Client: The target is an antibiotic biosynthesis monooxygenase from Rhodobacterales: MTQIAETVTFKLAADVTKEDFVNIMKGTESFVRNADGFVFRRLSAGDDGLWTDTVIWADMDCAQSAAAAFPKQDFAPAVMAAIAPDTVTMRHDAIHWTIGAS

My starting nanobody is: EVQLVESGGGLVQPGRSLTLSCAASGFTDSGNAMGWYRQAPGKQRELVAAILSTVTIYADSVKGRFTISRDNAKNSIYLQMNSLRPEDTALYYCAKVGRNWSVKNLLGNVDYWGQGTQVTVSS

Backbone model:
């Protein structure tokens, strides 16, 4: 089985601060942590205002199942409202090599 | 095999409404990105509306008049078109967007196209 890197990039909607957005995204933690095949997640932002949300999944089926469930969650409207929709990019890439700290 | 079947097109007077439907088959529901596109005579095919896992997108020319929606149980998407104008006359296509997409190039990321349904807005 090949792990999948799900990478979403976007900019925030007008008047949404970094702090507001991080607090909104922390609301997704239980859902993602308990989703089948969840491995790892990070949320980062560049100085140009581009945000990157990366989630590692055990396989593509797990990534797709979580994506299908996300819009049904009570936190989804707040997340969607905080993102500038015309800026969104989505990728699912096969992971060929990983190294961790230890 | 993936199939996308549009219905609901027709001839209507300006100011009236239509609802387009697209029934999808041949793939499992996986939170897939889908959309409505249109092509008027002599023009390039353009995005009308897309329903993506985290966002909904509308062309500027249809914002406030058109609404895209999805019924996962029926594996279908819909386009409610209100306040129709002669400029909305076009062949309307349902499309399945691939797993890798960018909002700025949704046309370039279409995996499957429907056959299209004609909408004509005329007196």
């Amino acid at each position: 089985m090949t792990q999948i890197a799900e990478t979403v990039t976007f900019k925030l909607a007008a008047d949404v601060t970094k702090e507001d957005f991080v607090n909104i995204m922390k609301g997704t933690e239980s859902f993602v942590r308990n989703a089948d095949g969840f491995v790892f997640r990070r949320l980062s932002a560049g100085d140009d205002g581009l945000w990157t949300d990366t989630v590692i999944w055990a396989d593509m089926d797990c990534a797709q199942s979580a994506a299908a469930a996300f819009p049904k969650q009570d936190f989804a409207p707040a997340v969607m409202a905080a993102i500038a929709p015309d800026t969104v990019t989505m990728r699912h890439d096969a992971i060929h090599w990983t190294i961790g700290a230890s | 095999e993936v199939q996308l079947v549009e219905s609901g097109g027709g001839l209507v007077q300006p100011g009236r409404s239509l609802t387009l439907s697209c029934a999808a088959s041949g793939f499992t529901d996986s939170g897939n990105a889908m959309g409505w596109y249109r092509q008027a005579p002599g023009k390039q095919r353009e995005l009308v509306a897309a329903i993506l896992s985290t966002v909904t997108i509308y062309a500027d020319s249809v914002k406030g008049r058109f609404t895209i929606s999805r019924d996962n149980a029926k594996n279908s998407i819909y386009l409610q078109m209100n306040s129709l104008r002669p400029e909305d006359t076009a062949l309307y296509y349902c499309a399945k967007v691939g797993r890798n997409w960018s909002v700025k190039n949704l046309l370039g990321n279409v995996d499957y196209w429907g056959q299209g349904t004609q909408v004509t807005v005329s007196s």

Where does it sit?

Consultant: Its CDR3 runs along target residues V88 to H92, mostly a strand, hydrogen bonding to their backbone and also touching target M60, P85 and D86. CDR2 rests on target P85 and V88. Numbering is sequential along each chain, not an antibody scheme. All structures and binding changes here are computed predictions, not observations. Each step is compared with the parent, the best design so far.

Client: Is the S30I, K104D variant the better binder?

Consultant: No, it is predicted far worse, with no reliable pose. In the parent, CDR1's S30 grazes target Q64 and A68, and CDR3's K104 grazes target D86. An aspartate there might repel D86, but the two changes are not separated.

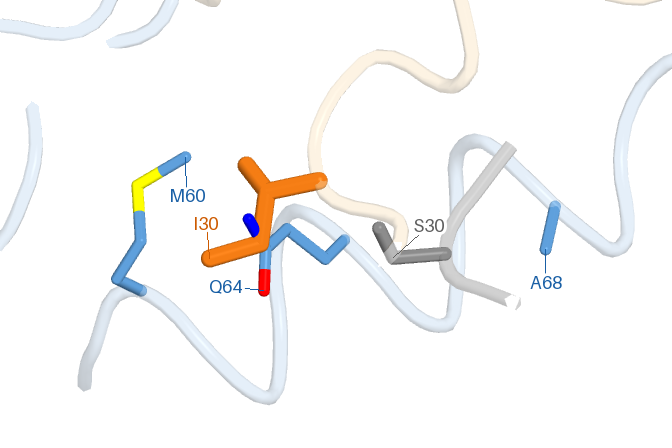
S30I overlaid on the parent's pose, with the old side chain gray, the new one orange, and target M60, Q64 and A68 blue. The close-ups each come from a single predicted structure, whose polar contacts are dashed; some don't hold up in repeat predictions, and the text doesn't count them.

Client: Does binding rise after S53G with S102G?

Consultant: No, predicted binding falls sharply, and the placement becomes uncertain. CDR2's S53 lightly touches target A67, P71 and nearby residues, while CDR3's S102 rests on target T89. Glycines may leave these loops too flexible.

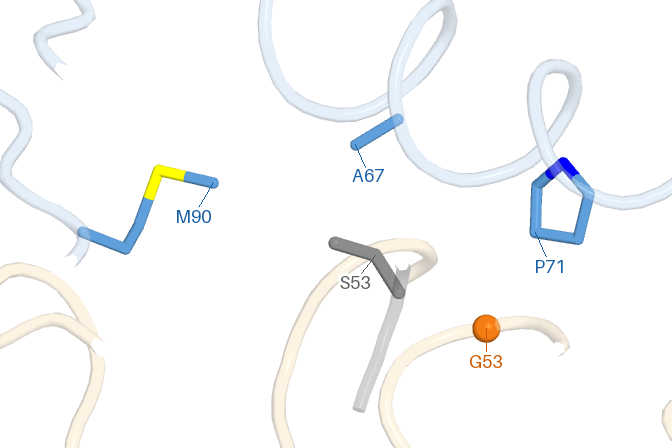
S53G overlaid on the parent's pose, near target A67, P71 and M90.

Client: Does N100T make the binder less effective?

Consultant: Yes, far less in the prediction, with no dependable pose. CDR3's N100 lies against target R91 and hydrogen bonds to the backbone of target H92. Threonine is polar too, but shorter and branched, and probably cannot reproduce that bond.

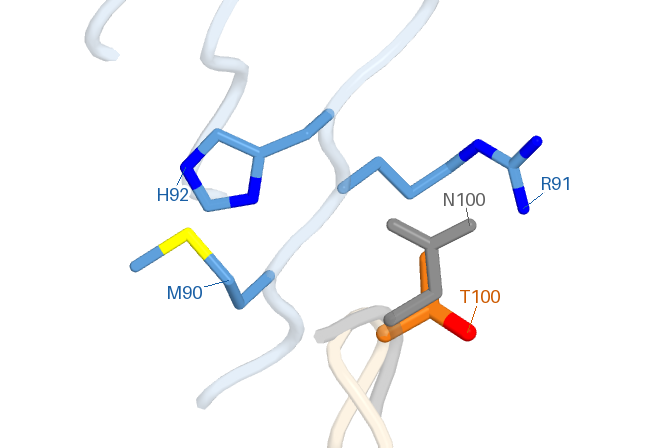
N100T overlaid on the parent's pose, near target M90, R91 and H92.

Client: Is N100Y the better binder?

Consultant: No, predicted far worse, again without a clear placement. With both a smaller and a larger replacement faring badly, the fit against target R91 and H92 seems to need asparagine's size and amide.

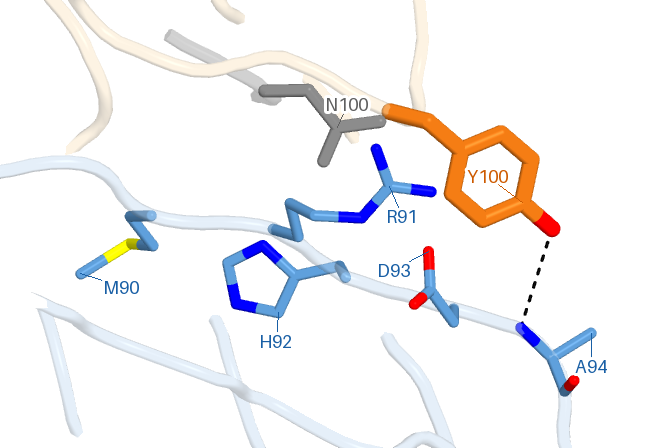
N100Y beside target M90 through A94.

Client: Tell me whether binding rises after T54F with R99I.

Consultant: Yes, predicted binding rises greatly, and this becomes the parent. CDR2's T54 only skims target M80 and V88, whereas phenylalanine nestles among target V8, F70, M80, I83 and V88. In CDR3, I99 keeps arginine's contacts with target M60 and H92, including the backbone hydrogen bond. Filling the hydrophobic pocket is a plausible reason, though neither change is tested alone.

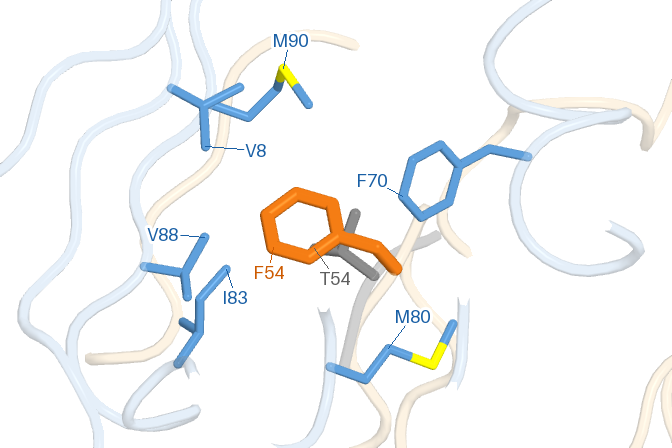
T54F among target V8, F70, M80, I83, V88 and M90.

Client: Do S30Y and W101I make it less effective?

Consultant: Yes, predicted far less effective. Y30 finds no stable contact. CDR3's W101 lies on target V88 and M90; isoleucine keeps the M90 packing and backbone bond but loses V88. Binder F54 also loses target M80, and binder D60 comes near the like-charged target D86. Any of these could contribute.

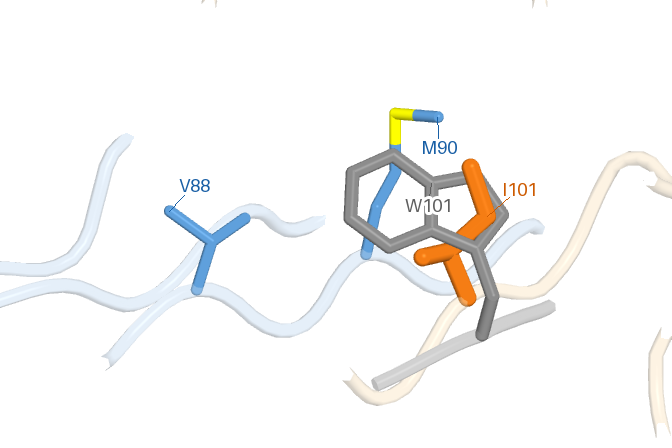
W101I beside target V88 and M90.

Client: Is N32T the better binder?

Consultant: No, predicted comparable, so the parent stays. CDR1's N32 hydrogen bonds to target Q64, while threonine makes no lasting contact, suggesting that this bond adds little.

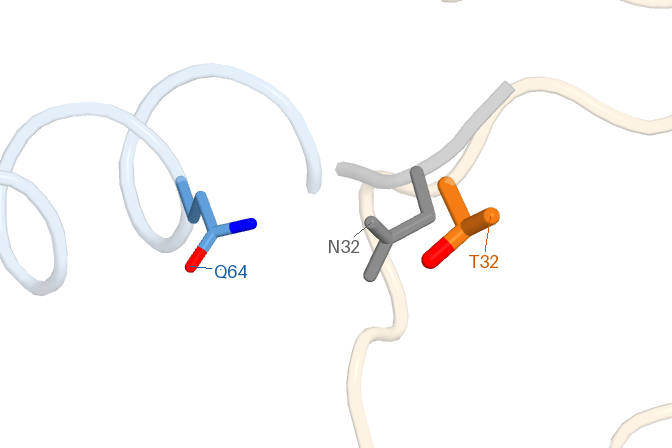
N32T beside target Q64.

Client: Does binding rise after I99L with S102P?

Consultant: No, it falls steeply in the model, leaving no trustworthy pose. The parent's I99 contacts target M60 and H92, and its S102 brushes target V88 and T89. Proline could distort the backbone pairing on either side of it, though leucine may share the blame.

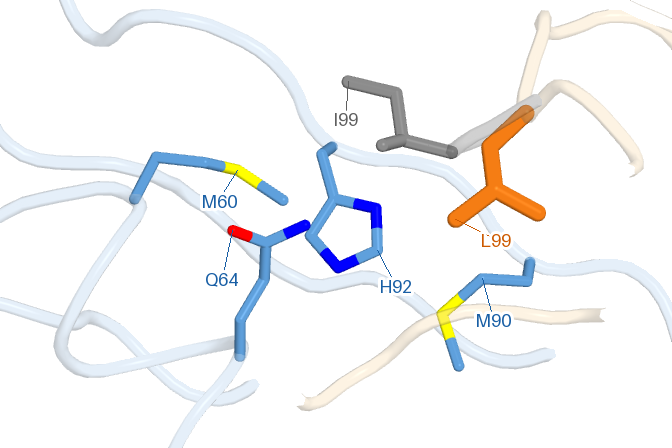
I99L overlaid on the parent's pose, near target M60, Q64, M90 and H92.

Client: Do V55Y and N100V render it less effective?

Consultant: Yes, predicted far less effective, with no settled placement. Valine lacks the amide that N100 offers the backbone of target H92, which fits the earlier results there. The effect of tyrosine in CDR2, where V55 meets target P85, cannot be separated out.

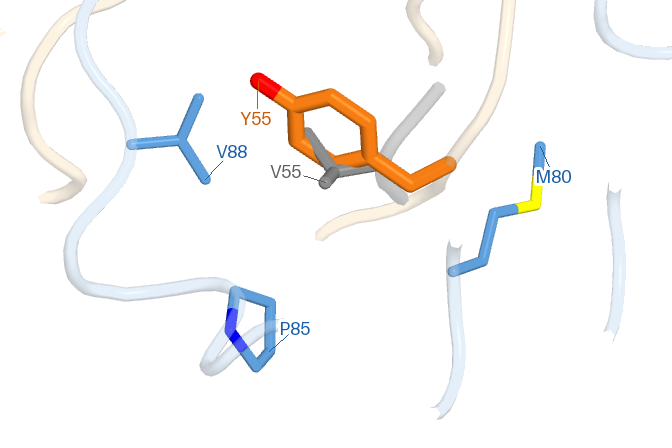
V55Y overlaid on the parent's pose, near target M80, P85 and V88.

Client: Is V55L the better binder?

Consultant: Yes, predicted better, and it is carried forward. Leucine trades valine's contact with target P85 for one with target V88, and binder I57 also eases off P85. The longer side chain may fit better beside the hydrophobic pocket holding binder F54.

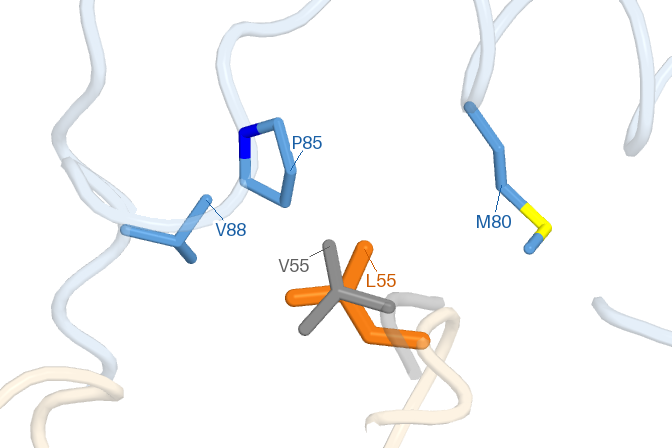
V55L beside target M80, P85 and V88.

Client: Tell me whether binding rises after W101L.

Consultant: No, predicted binding falls. Leucine retains the packing and backbone bond with target M90 but misses target V88, and binder S102 loses target T89. Binder S53 and L55 gain target A67 and P85 respectively, apparently too little to replace tryptophan's broad ring.

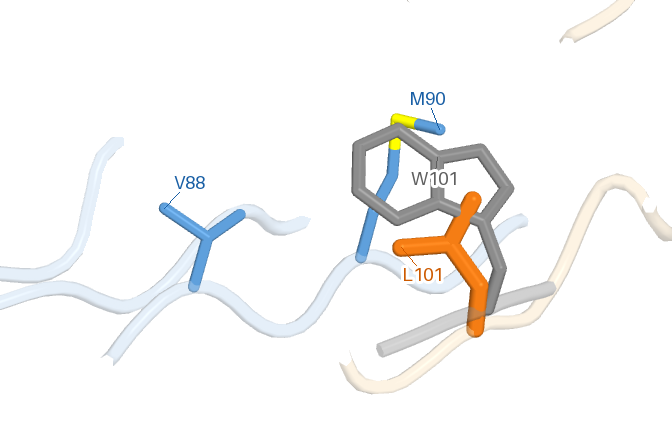
W101L beside target V88 and M90.

Client: Do W101M and K104N make it less effective?

Consultant: Yes, far less by prediction. Methionine likewise holds target M90 and loses V88, with the same gains at binder S53 and L55. The parent's K104 rests on target D86; asparagine gives up that contact and the complementary charge. Both losses may matter.

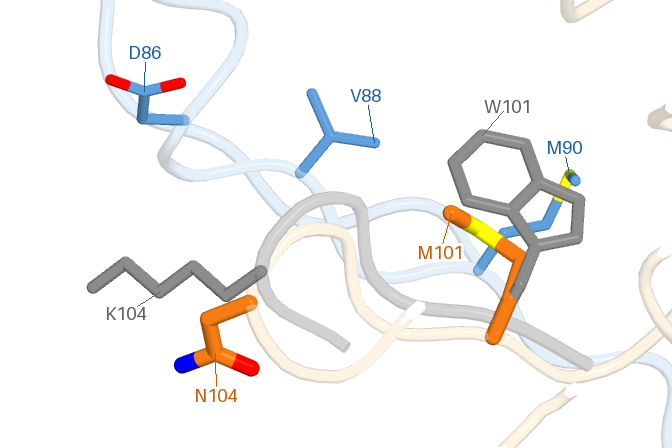
W101M and K104N with target D86, V88 and M90.

Client: Is the D29F, S30D variant the better binder?

Consultant: Yes, predicted better, and it becomes the parent. CDR1's D29 touches target Q64 but sits near the negative target D61. F29 makes no consistent contact, and D30 only grazes target Q64 and A68, much as serine grazes A68. Binder N32 loses its bond to Q64. Relief of charge repulsion seems likelier than new packing, though the changes are not isolated.

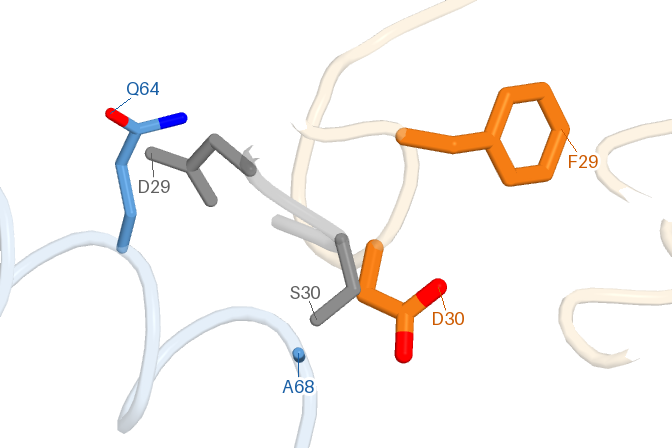
D29F and S30D with target Q64 and A68.

Client: Does binding rise after G31P with I99S?

Consultant: No, computed binding falls. In CDR1, proline settles against target Q64, A67 and A68, which glycine only skims. S99 keeps target H92 but loses M60, and binder V103 loses target P85. The lost hydrophobic packing may outweigh the gain.

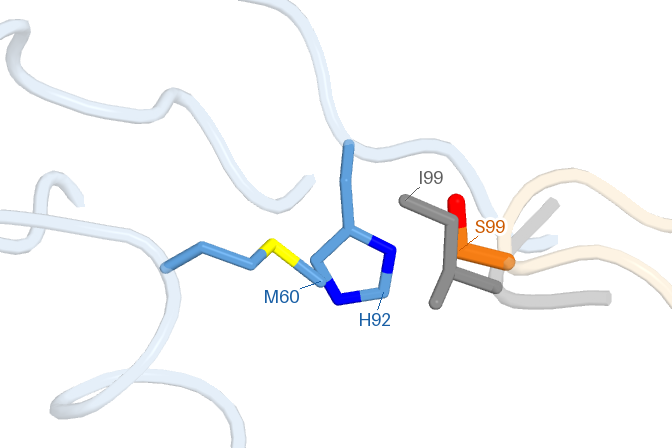
I99S beside target M60 and H92.

Client: Does V103L render it less effective?

Consultant: Yes, predicted far less effective. This CDR3 residue keeps its backbone bond to target V88 and its contact with D86, but its packing shifts from target P85 to V88. Binder K104 loses target D86, while binder N32 regains its bond to target Q64. Compact valine probably seats this stretch better.

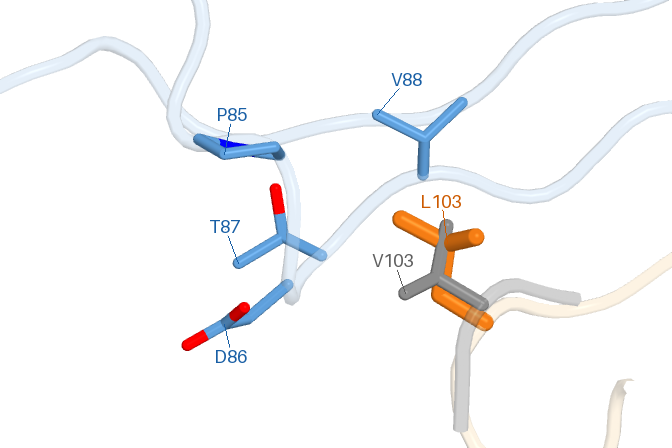
V103L beside target P85, D86, T87 and V88.

Client: Is the N32Y, I99P variant the better binder?

Consultant: No, predicted worse. Tyrosine presses on target Q64, which asparagine hardly reaches in this parent. Proline keeps the packing and backbone bond with target H92 but, like serine, loses target M60. That repeated loss is suggestive, although both cases include a second change.

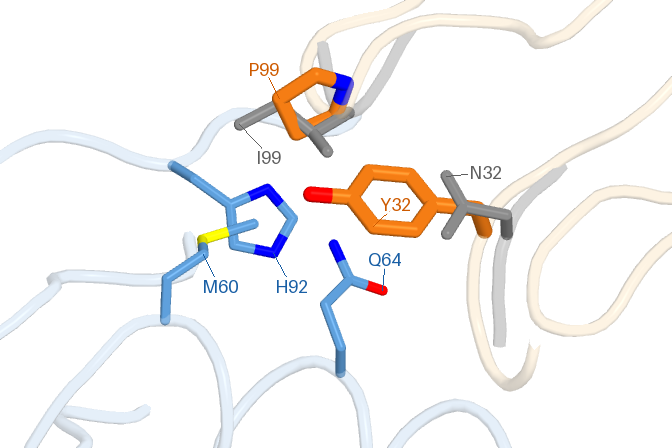
N32Y and I99P with target M60, Q64 and H92.

Client: Does binding rise after I57M with W101L?

Consultant: No, predicted binding falls sharply, without a credible pose. CDR2's I57 only brushes target P85 in the parent. W101L alone is already unfavorable on an earlier parent, where it loses target V88, but the contacts do not explain this larger drop.

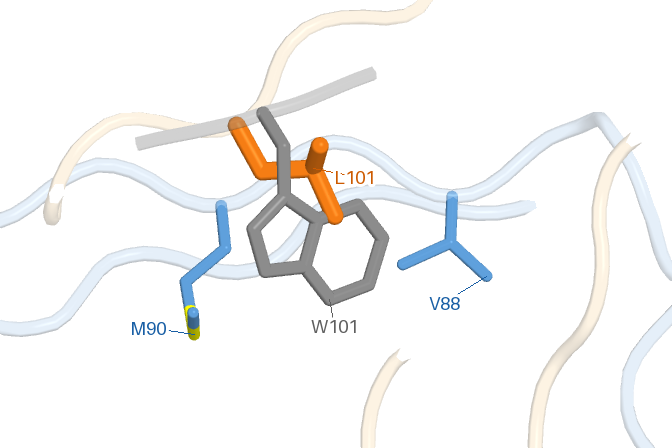
W101L with target V88 and M90.

Client: Do G31W and S102Q make it less effective?

Consultant: Yes, less effective in the model. Tryptophan makes fuller contact with target Q64 and A68 than glycine does, and glutamine keeps serine's contact with target T89. The contacts offer no clear reason for the decline.

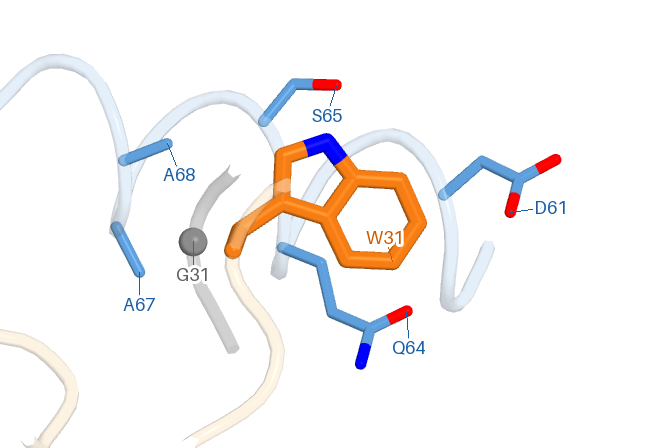
G31W near target D61, Q64, S65, A67 and A68.

Client: Is W101M alone the better binder?

Consultant: No, predicted far worse. It keeps target M90 and the backbone bond but loses target V88. Binder F54 and V103 also lose target M80 and P85 respectively, while binder N32 and S53 gain target Q64 and A67. Tryptophan may help position its neighbors as well as cover V88.

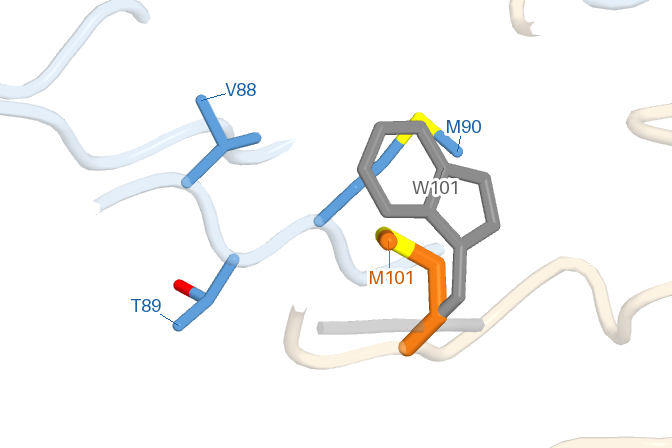
W101M beside target V88, T89 and M90.

Client: Which design is best overall?

Consultant: The one carrying D29F, S30D, T54F, V55L and R99I, predicted to bind far better than the start, with a confidently modelled interface.

Its sequence is: EVQLVESGGGLVQPGRSLTLSCAASGFTFDGNAMGWYRQAPGKQRELVAAILSFLTIYADSVKGRFTISRDNAKNSIYLQMNSLRPEDTALYYCAKVGINWSVKNLLGNVDYWGQGTQVTVSS

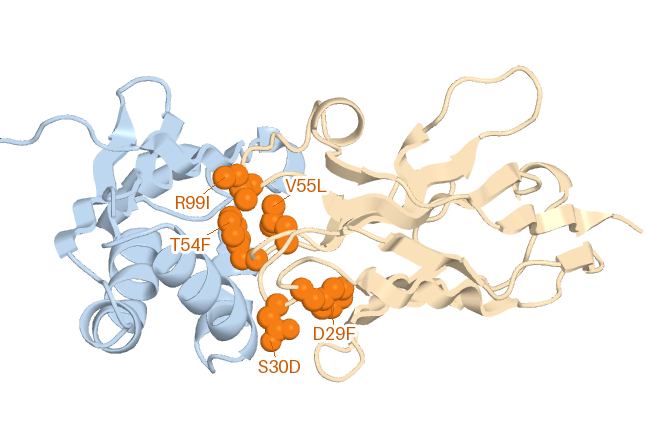
The final complex, with the target pale blue, the binder pale orange, and side chains that differ from the start as orange spheres.

Client: What does this target want from a binder?

Consultant: The predictions favor a CDR3 hydrogen bonded to the backbone of target V88, M90 and H92. Single changes support asparagine at binder position 100, tryptophan at 101 spanning target V88 and M90, and compact valine at 103 against target P85. They also support leucine at 55 in CDR2, against target V88.

Paired changes suggest, less firmly, phenylalanine at binder position 54 in the hydrophobic pocket, isoleucine at 99 reaching target M60, serine at 102 on target T89, and lysine at 104 beside target D86.

The predictions disfavor shrinking W101, enlarging V103 or replacing N100, and possibly glycine or proline at 102 and acidic side chains close to target D61 or D86. Extra CDR1 contact around target Q64 brings no evident predicted benefit, so the fit of CDR2 and CDR3 comes first.